A lysine on a helix of the target, an acyl carrier protein from Bacteroidota, meets the starting nanobody (VHH) through a salt bridge, hydrogen bonding and nonpolar packing at once. All structures and outcomes described here are computed predictions, not laboratory measurements.

Target sequence: MSYIETKVKAIMMDKLGVEEHALDRKASFRNDLGVDSLDMIETIMELEKEFSITIPDEAAEKLTTVGSVIDYIVAQKN

Starting binder: QVQLVESGGGLVQVGGSLRLSCVVSGSVSFTGSIGWYRQAPGKRREMVADILYGGITFYAGSVKGRFTISRDNAKKTSYLQMNNVKPEDTGVYYCRLFSGDDYWGQGTQVTVSS

This is the structural model for those sequences.
């Protein structure tokens, strides 16, 4: 597990109240994890602060799975 | 320019305590992760403790329960409280800030003696 992936998952566990085993890359926030829009917004804001990035609303709408969030952030740091 | 300055290193007896500080200065946002890494001679640099902007912490298994990392975002400072130190804790301790870019300090020597 990469340095970035480890931190993304830790933030998700803290902000979304989910356990690590539920954070499979294909897990859908809405359908698999039951995450509501407010929790997701707060999680996105924390990720922006942690990685010093901006996630535009258009991009955030496409971040529907755990893996999509990780891949987006990894791409921003390259 | 960005500077990370470690302090508080030195000689400490087995079982003793030591507190390291890392002050970050310059034109950098004190967001992201700040952490402590150590390197003993002939070994690779290893993570000791890391703390995220929101306060989530990580520890190497060898220091968990003995070391405590904290941060003061207003002072742009991280602390590493080292309790019940062991000979294997000897090494150069480096502060790392991962905030947009990756920044490292020059290191401070910690030597654990019996």

Numbering runs sequentially along each chain rather than by an antibody scheme. The lysine, target Lys7, contacts binder Ser33 in CDR1 and Asp50 and Leu52 in CDR2. These loops also reach target Glu50, on another helix, while CDR3 lies against target Tyr3, Phe51, Ser52 and Lys77. Each variant is built on and compared with the baseline, the best design up to that point.

## Variant 1: p.Ser99Leu + p.Gly100Asp

Predicted binding, given p.Ser99Leu + p.Gly100Asp in CDR3, drops. In the baseline, binder Ser99 only grazes target Ser52, and the Gly100 backbone hydrogen-bonds to target Ser52 and Lys77. The variant cannot be placed reliably on the target, so its contacts are unknown and neither substitution can be blamed alone.

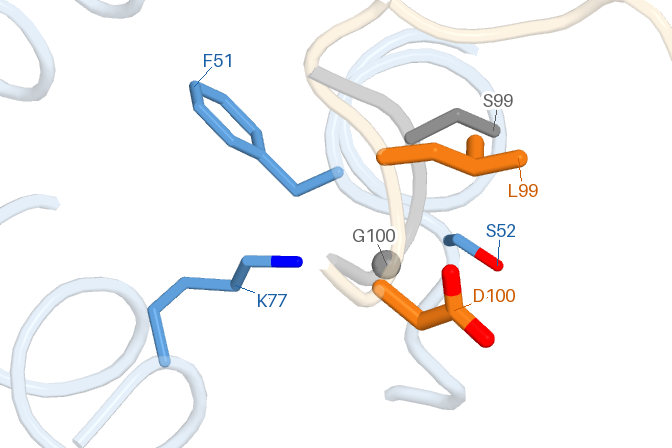
Close-up of p.Ser99Leu + p.Gly100Asp, with old side chains gray, new ones orange, and target Phe51, Ser52 and Lys77 blue. Only one of the repeated predictions is pictured each time, with dashes for its possible hydrogen bonds; the text follows the consensus of the predictions, so the two can differ.

## Variant 2: p.Thr31Gln + p.Ser99Gln

After p.Thr31Gln + p.Ser99Gln, the computed affinity is far lower. Binder Thr31 in CDR1 originally hydrogen-bonds to target Ser52, which binder Ser99 also approaches. No dependable complex emerges with the glutamines; the longer side chains may fit poorly around this target loop.

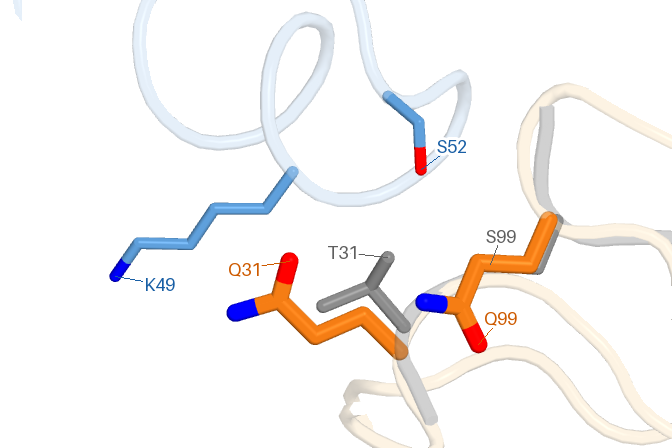
The p.Thr31Gln + p.Ser99Gln substitutions beside target Lys49 and Ser52.

## Variant 3: p.Gly100His

The CDR3 substitution p.Gly100His is predicted to make the binder stickier toward the target. The glycine's backbone hydrogen bonds to target Ser52 and Lys77 give way to histidine packing against Ser52. Elsewhere, binder Asp50 gains a hydrogen bond to target Tyr3, and binder Phe98 extends its packing to target Ile4 and Lys77, suggesting a closer fit beyond the changed position. This variant becomes the baseline.

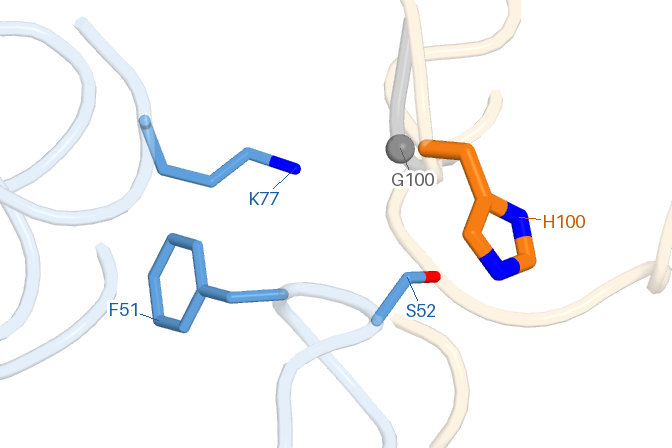
The p.Gly100His substitution with target Phe51, Ser52 and Lys77.

## Variant 4: p.Gly32Arg

In the p.Gly32Arg variant, modelled recognition of the target is far poorer than in the baseline. Binder Gly32 in CDR1 lies just within reach of target Lys49 and Glu50. Arginine leaves the binding arrangement unresolved, plausibly because a long, positive side chain has little room there.

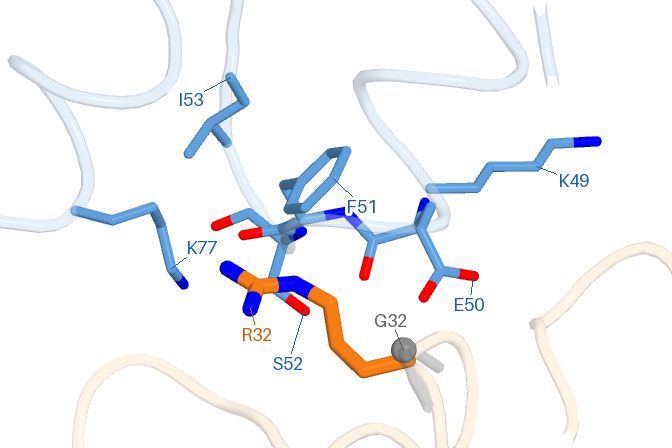
The p.Gly32Arg variant laid onto the baseline pose, near target Lys49, Glu50, Phe51 and Ser52.

## Variant 5: p.Ser33Ala

With p.Ser33Ala in CDR1, predicted binding drops sharply. Alanine keeps the backbone hydrogen bond to target Glu50 but loses the serine's side-chain bonds to target Lys7 and Glu50. Binder Arg96 also stops packing against target Tyr3. The hydroxyl appears valuable as a link between oppositely charged residues on separate target helices.

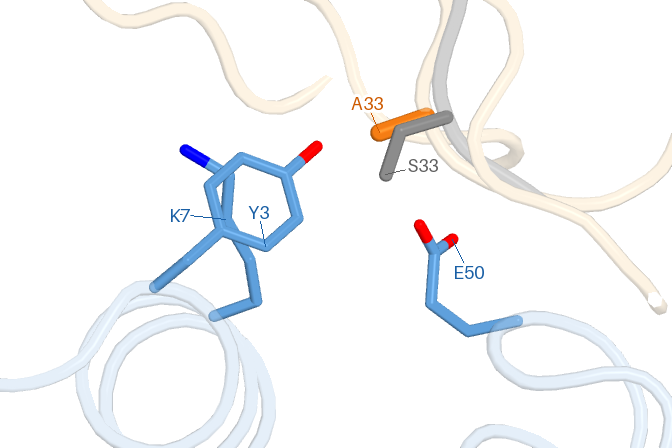
The p.Ser33Ala substitution with target Tyr3, Lys7 and Glu50.

## Variant 6: p.Ser33Gly

After p.Ser33Gly, the expected affinity is much lower, and the binder has no reliable placement. Like alanine, glycine lacks the hydroxyl that engages target Lys7 and Glu50, and it may also loosen CDR1. Binder Ser33 stays.

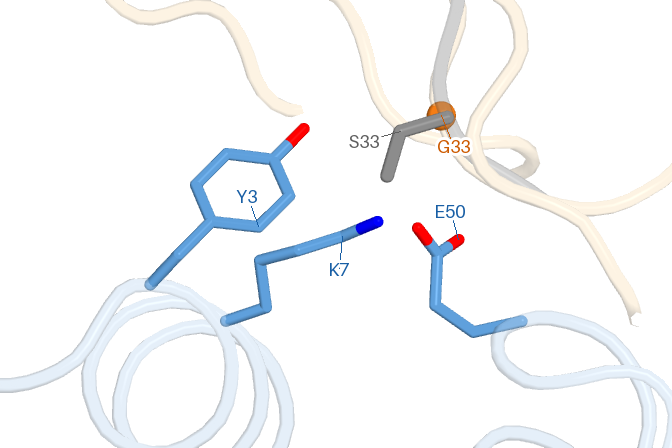
The p.Ser33Gly substitution with target Tyr3, Lys7 and Glu50.

## Variant 7: p.Asp50Glu + p.Phe98Tyr

Together, p.Asp50Glu + p.Phe98Tyr render the modelled binder stickier. In CDR2, binder Glu50 keeps the aspartate's salt bridge to target Lys7 and hydrogen bond to target Tyr3, and its longer side chain also packs against that ring. In CDR3, Tyr98 retains contact with target Tyr3 and Lys77 but not Ile4 or Phe51. New hydrogen bonds join the binder's Gly54 backbone to target Glu46 and binder Arg96 to target Tyr3. The substitutions' contributions cannot be separated, and both enter the baseline.

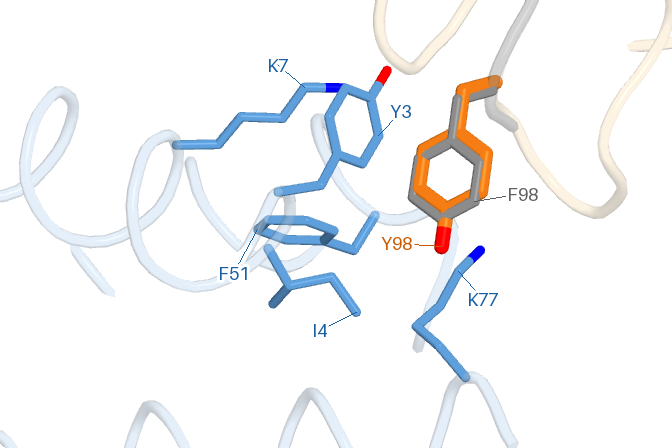
The p.Phe98Tyr substitution among target Tyr3, Ile4, Lys7, Phe51 and Lys77.

## Variant 8: p.Leu52Ile + p.Tyr98Phe

In the p.Leu52Ile + p.Tyr98Phe variant, predicted recognition is much poorer than in the baseline. Binder residue 52 still rests against target Lys7, Ile11 and Glu50, and residue 98 against target Tyr3 and Lys77. A hydrogen bond from binder Ser99 to target Ser52 disappears, but the contacts do not readily explain so large a decline.

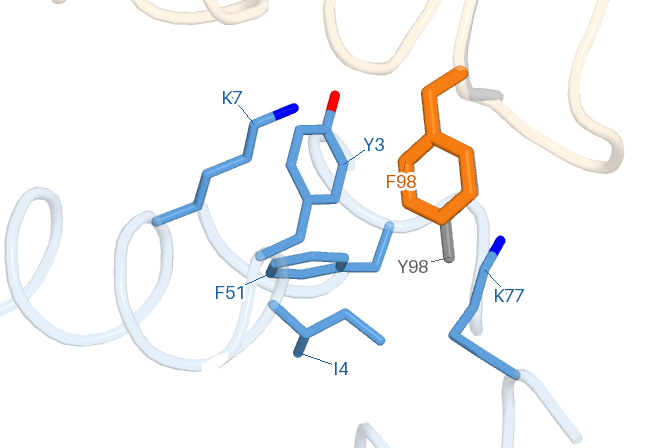
The p.Tyr98Phe substitution among target Tyr3, Ile4, Lys7, Phe51 and Lys77.

## Variant 9: p.Tyr98Glu

Computed binding, given p.Tyr98Glu, stays about level. This CDR3 position trades packing against target Tyr3 and Lys77 for a salt bridge to target Lys7. Binder Arg96 loses its hold on target Tyr3, and binder Ser99 its hydrogen bond to target Ser52. The new charge pair may offset those losses. The baseline keeps Tyr98.

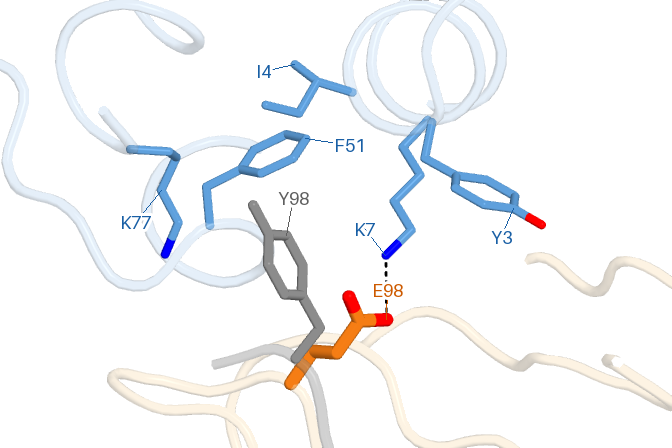
The p.Tyr98Glu substitution among target Tyr3, Ile4, Lys7, Phe51 and Lys77.

## Variant 10: p.Glu50Asp + p.His100Gly

After p.Glu50Asp + p.His100Gly, which both restore starting residues, the predicted affinity is far lower. Binder Asp50 preserves the polar contacts with target Tyr3 and Lys7 but not the packing against Tyr3, from which binder Arg96 and Tyr98 also disengage. Binder residue 100 exchanges packing against target Ser52 for a backbone hydrogen bond to target Lys77. Reduced coverage of Tyr3 may contribute, although neither reversion is isolated here.

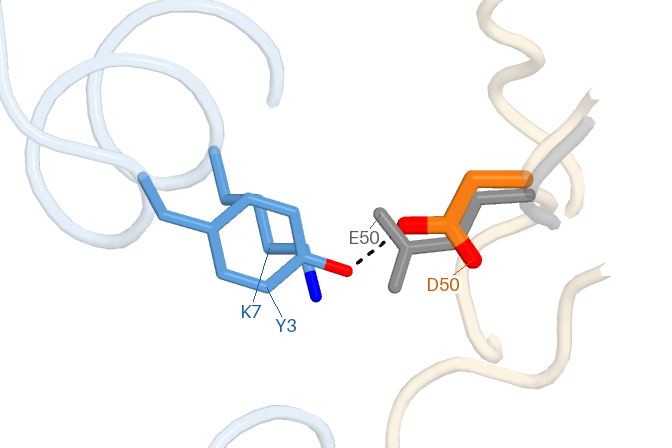
The p.Glu50Asp substitution beside target Tyr3 and Lys7.

## Variant 11: p.Ile56Val + p.Arg96Asp

The pair p.Ile56Val + p.Arg96Asp is expected to leave the binder far less sticky. In the baseline, CDR2 Ile56 covers target Ala10, Ile11 and Asp14, while CDR3 Arg96 packs against and hydrogen-bonds to target Tyr3. The variant yields no trustworthy complex. Shortening either side chain, or reversing the charge at position 96, could be responsible.

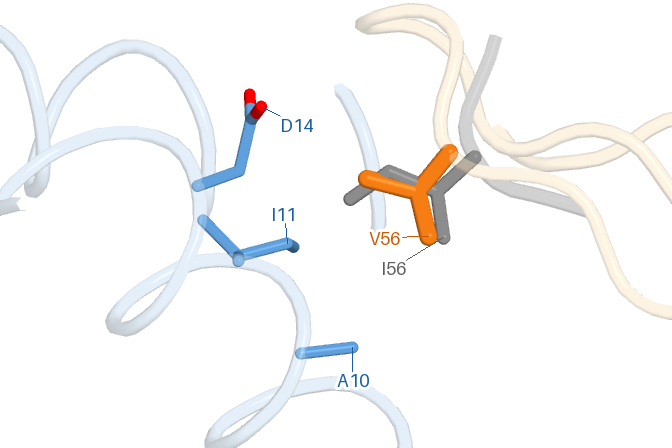
The p.Ile56Val substitution beside target Ala10, Ile11 and Asp14.

## Variant 12: p.Gly32Asn + p.Glu50Ile

In the p.Gly32Asn + p.Glu50Ile variant, computed recognition is far poorer, and the binder's position is uncertain. In the baseline, binder Gly32 forms a main-chain hydrogen bond with the backbone of target Lys49, and binder Glu50 engages target Tyr3 and Lys7. Isoleucine cannot supply the glutamate's hydrogen bond or salt bridge, and asparagine may hinder the close approach of CDR1.

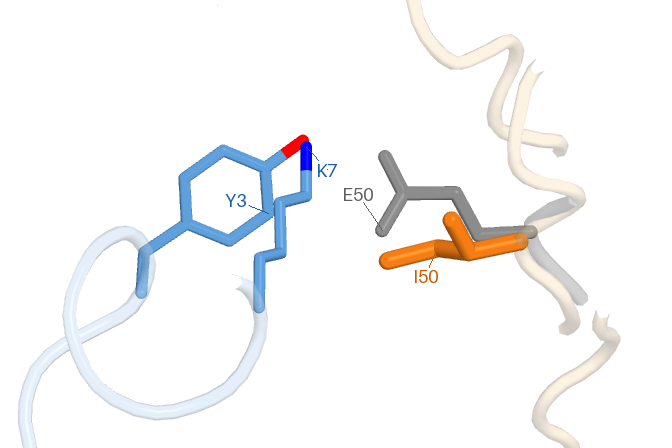
The p.Glu50Ile substitution laid onto the baseline pose, with target Tyr3 and Lys7.

## Variant 13: p.Leu52Ser + p.Tyr98Asn

Given p.Leu52Ser + p.Tyr98Asn, modelled binding falls steeply. Smaller polar residues replace the leucine lying against target Lys7, Ile11 and Glu50 and the tyrosine lying against target Tyr3 and Lys77. Lost packing in CDR2, CDR3 or both is a reasonable inference, but the predicted complex is too uncertain to confirm it.

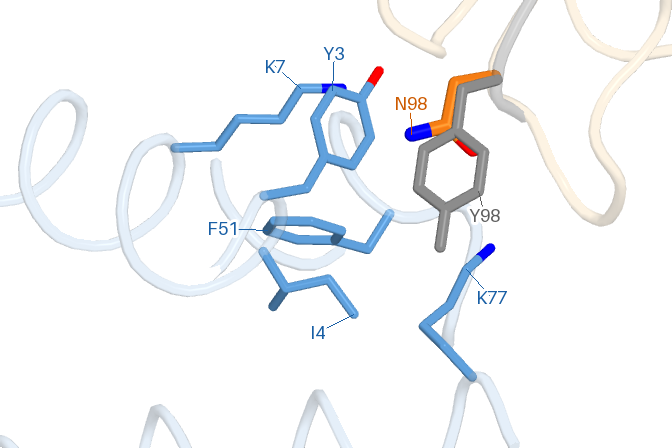
The p.Tyr98Asn substitution laid onto the baseline pose, with target Tyr3, Ile4, Lys7, Phe51 and Lys77.

## Variant 14: p.Leu52Met + p.Tyr53Asn

After p.Leu52Met + p.Tyr53Asn in CDR2, the predicted affinity is higher. Methionine, nonpolar and flexible, maintains the leucine's packing against target Lys7, Ile11 and Glu50. Binder Asn53 gives up the tyrosine's contact with target Lys49, hydrogen-bonds to target Glu46, and packs against target Glu50 while keeping its backbone bond to that residue. A compact amide may suit this acidic patch, though neither substitution is tested alone.

Nearby, binder Thr31 replaces Gly32 in bonding to the backbone of target Lys49, and the backbone of binder His100 gains a bond to target Lys77. Binder Ile56 loses its packing with target Ile11, and binder Arg96 its hydrogen bond to target Tyr3. Both substitutions are carried forward.

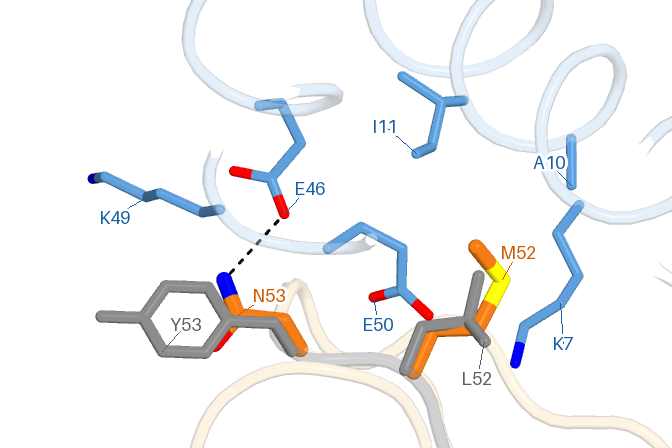
The p.Leu52Met + p.Tyr53Asn substitutions with target Lys7, Ile11, Glu46, Lys49 and Glu50.

## Variant 15: p.Ser99Phe + p.His100Lys

In the prediction, p.Ser99Phe + p.His100Lys renders the binder much less sticky. In the baseline, both CDR3 residues bond through their backbones to target Lys77, and His100 also to target Ser52. Phenylalanine instead leans on Ser52, the new lysine only brushes Ser52 and Lys77, and binder Tyr98 loses its packing with target Phe51 and Lys77. This suggests that the loop sits less snugly.

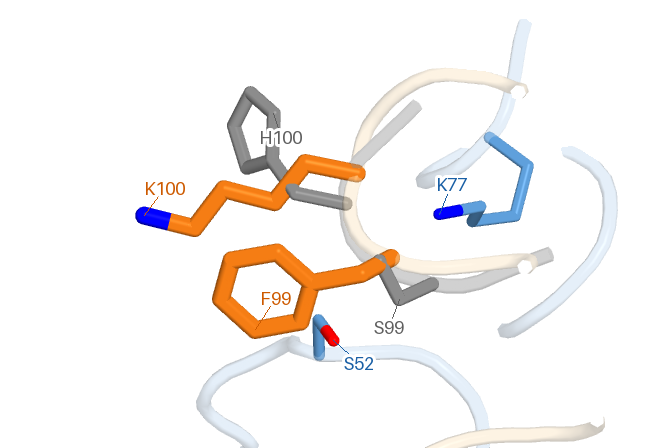
The p.Ser99Phe + p.His100Lys substitutions beside target Ser52 and Lys77.

## Variant 16: p.Arg96Tyr + p.Ser99Ala

In the p.Arg96Tyr + p.Ser99Ala variant, expected recognition is far poorer than in the baseline. Local CDR3 contacts hardly change: residue 96 remains at the fringe of target Tyr3, and residue 99 keeps its backbone bond to target Lys77. Binder Asn53 stops packing against target Glu50, but the size of the decline remains unexplained.

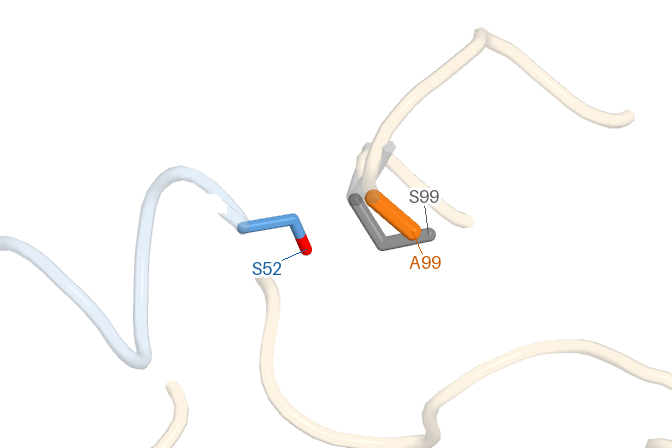
The p.Ser99Ala substitution beside target Ser52.

## Variant 17: p.Met52Ser + p.Asn53Phe

Predicted binding, given p.Met52Ser + p.Asn53Phe in CDR2, drops greatly, and no credible arrangement of the complex emerges. Serine is probably too short to replace methionine against target Lys7, Ile11 and Glu50, while a phenylalanine side chain cannot reproduce the asparagine's hydrogen bond to target Glu46. The baseline is unchanged.

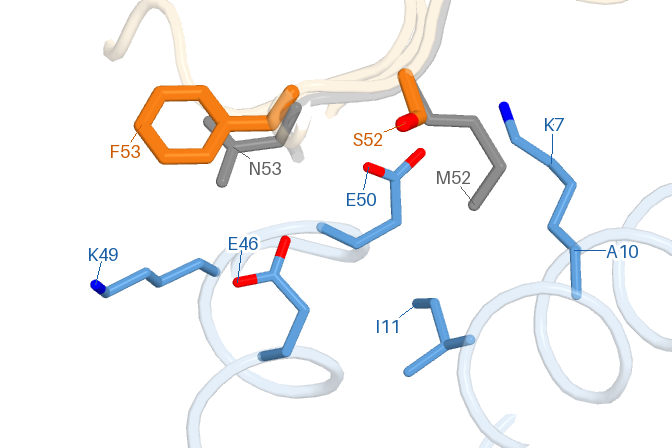
The p.Met52Ser + p.Asn53Phe variant laid onto the baseline pose, with target Lys7, Ile11, Glu46, Lys49 and Glu50.

## The resulting design and the target's preferences

The best design is variant 14, which carries p.Asp50Glu + p.Leu52Met + p.Tyr53Asn + p.Phe98Tyr + p.Gly100His relative to the start. It is predicted to bind far better than the starting binder, and its interface is modelled with confidence.

Final binder: QVQLVESGGGLVQVGGSLRLSCVVSGSVSFTGSIGWYRQAPGKRREMVAEIMNGGITFYAGSVKGRFTISRDNAKKTSYLQMNNVKPEDTGVYYCRLYSHDDYWGQGTQVTVSS

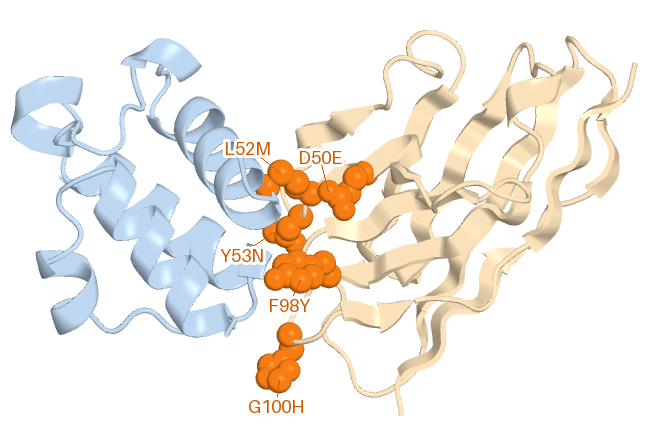
The whole final complex, with the target pale blue, the binder pale orange and side chains that differ from the start as orange spheres.

The predictions favor a binder that surrounds target Lys7 with complementary chemistry. Binder position 33 calls for a serine, whose hydroxyl links that lysine to target Glu50; single substitutions support this most directly. Position 50 suits an acid, with glutamate also covering target Tyr3, and position 52 suits methionine or leucine against target Lys7 and Ile11. Beside them, binder Asn53 and the Gly54 backbone offer hydrogen bonds to target Glu46, while binder Ile56 and Phe58 supply nonpolar packing along the Lys7 helix.

In CDR3, the predictions favor histidine over glycine at position 100 and retain Ser99, with the loop's backbone bonded to target Ser52 and Lys77. Position 98 accepts either a tyrosine against target Tyr3 or a glutamate paired with target Lys7.

The clearest changes to avoid in the binder are removing the Ser33 hydroxyl and replacing Gly32 with arginine. Serine at position 52 and replacements of Arg96 or Ser99 are also disfavored wherever they appear, but those cautions are less certain because each rests on paired substitutions.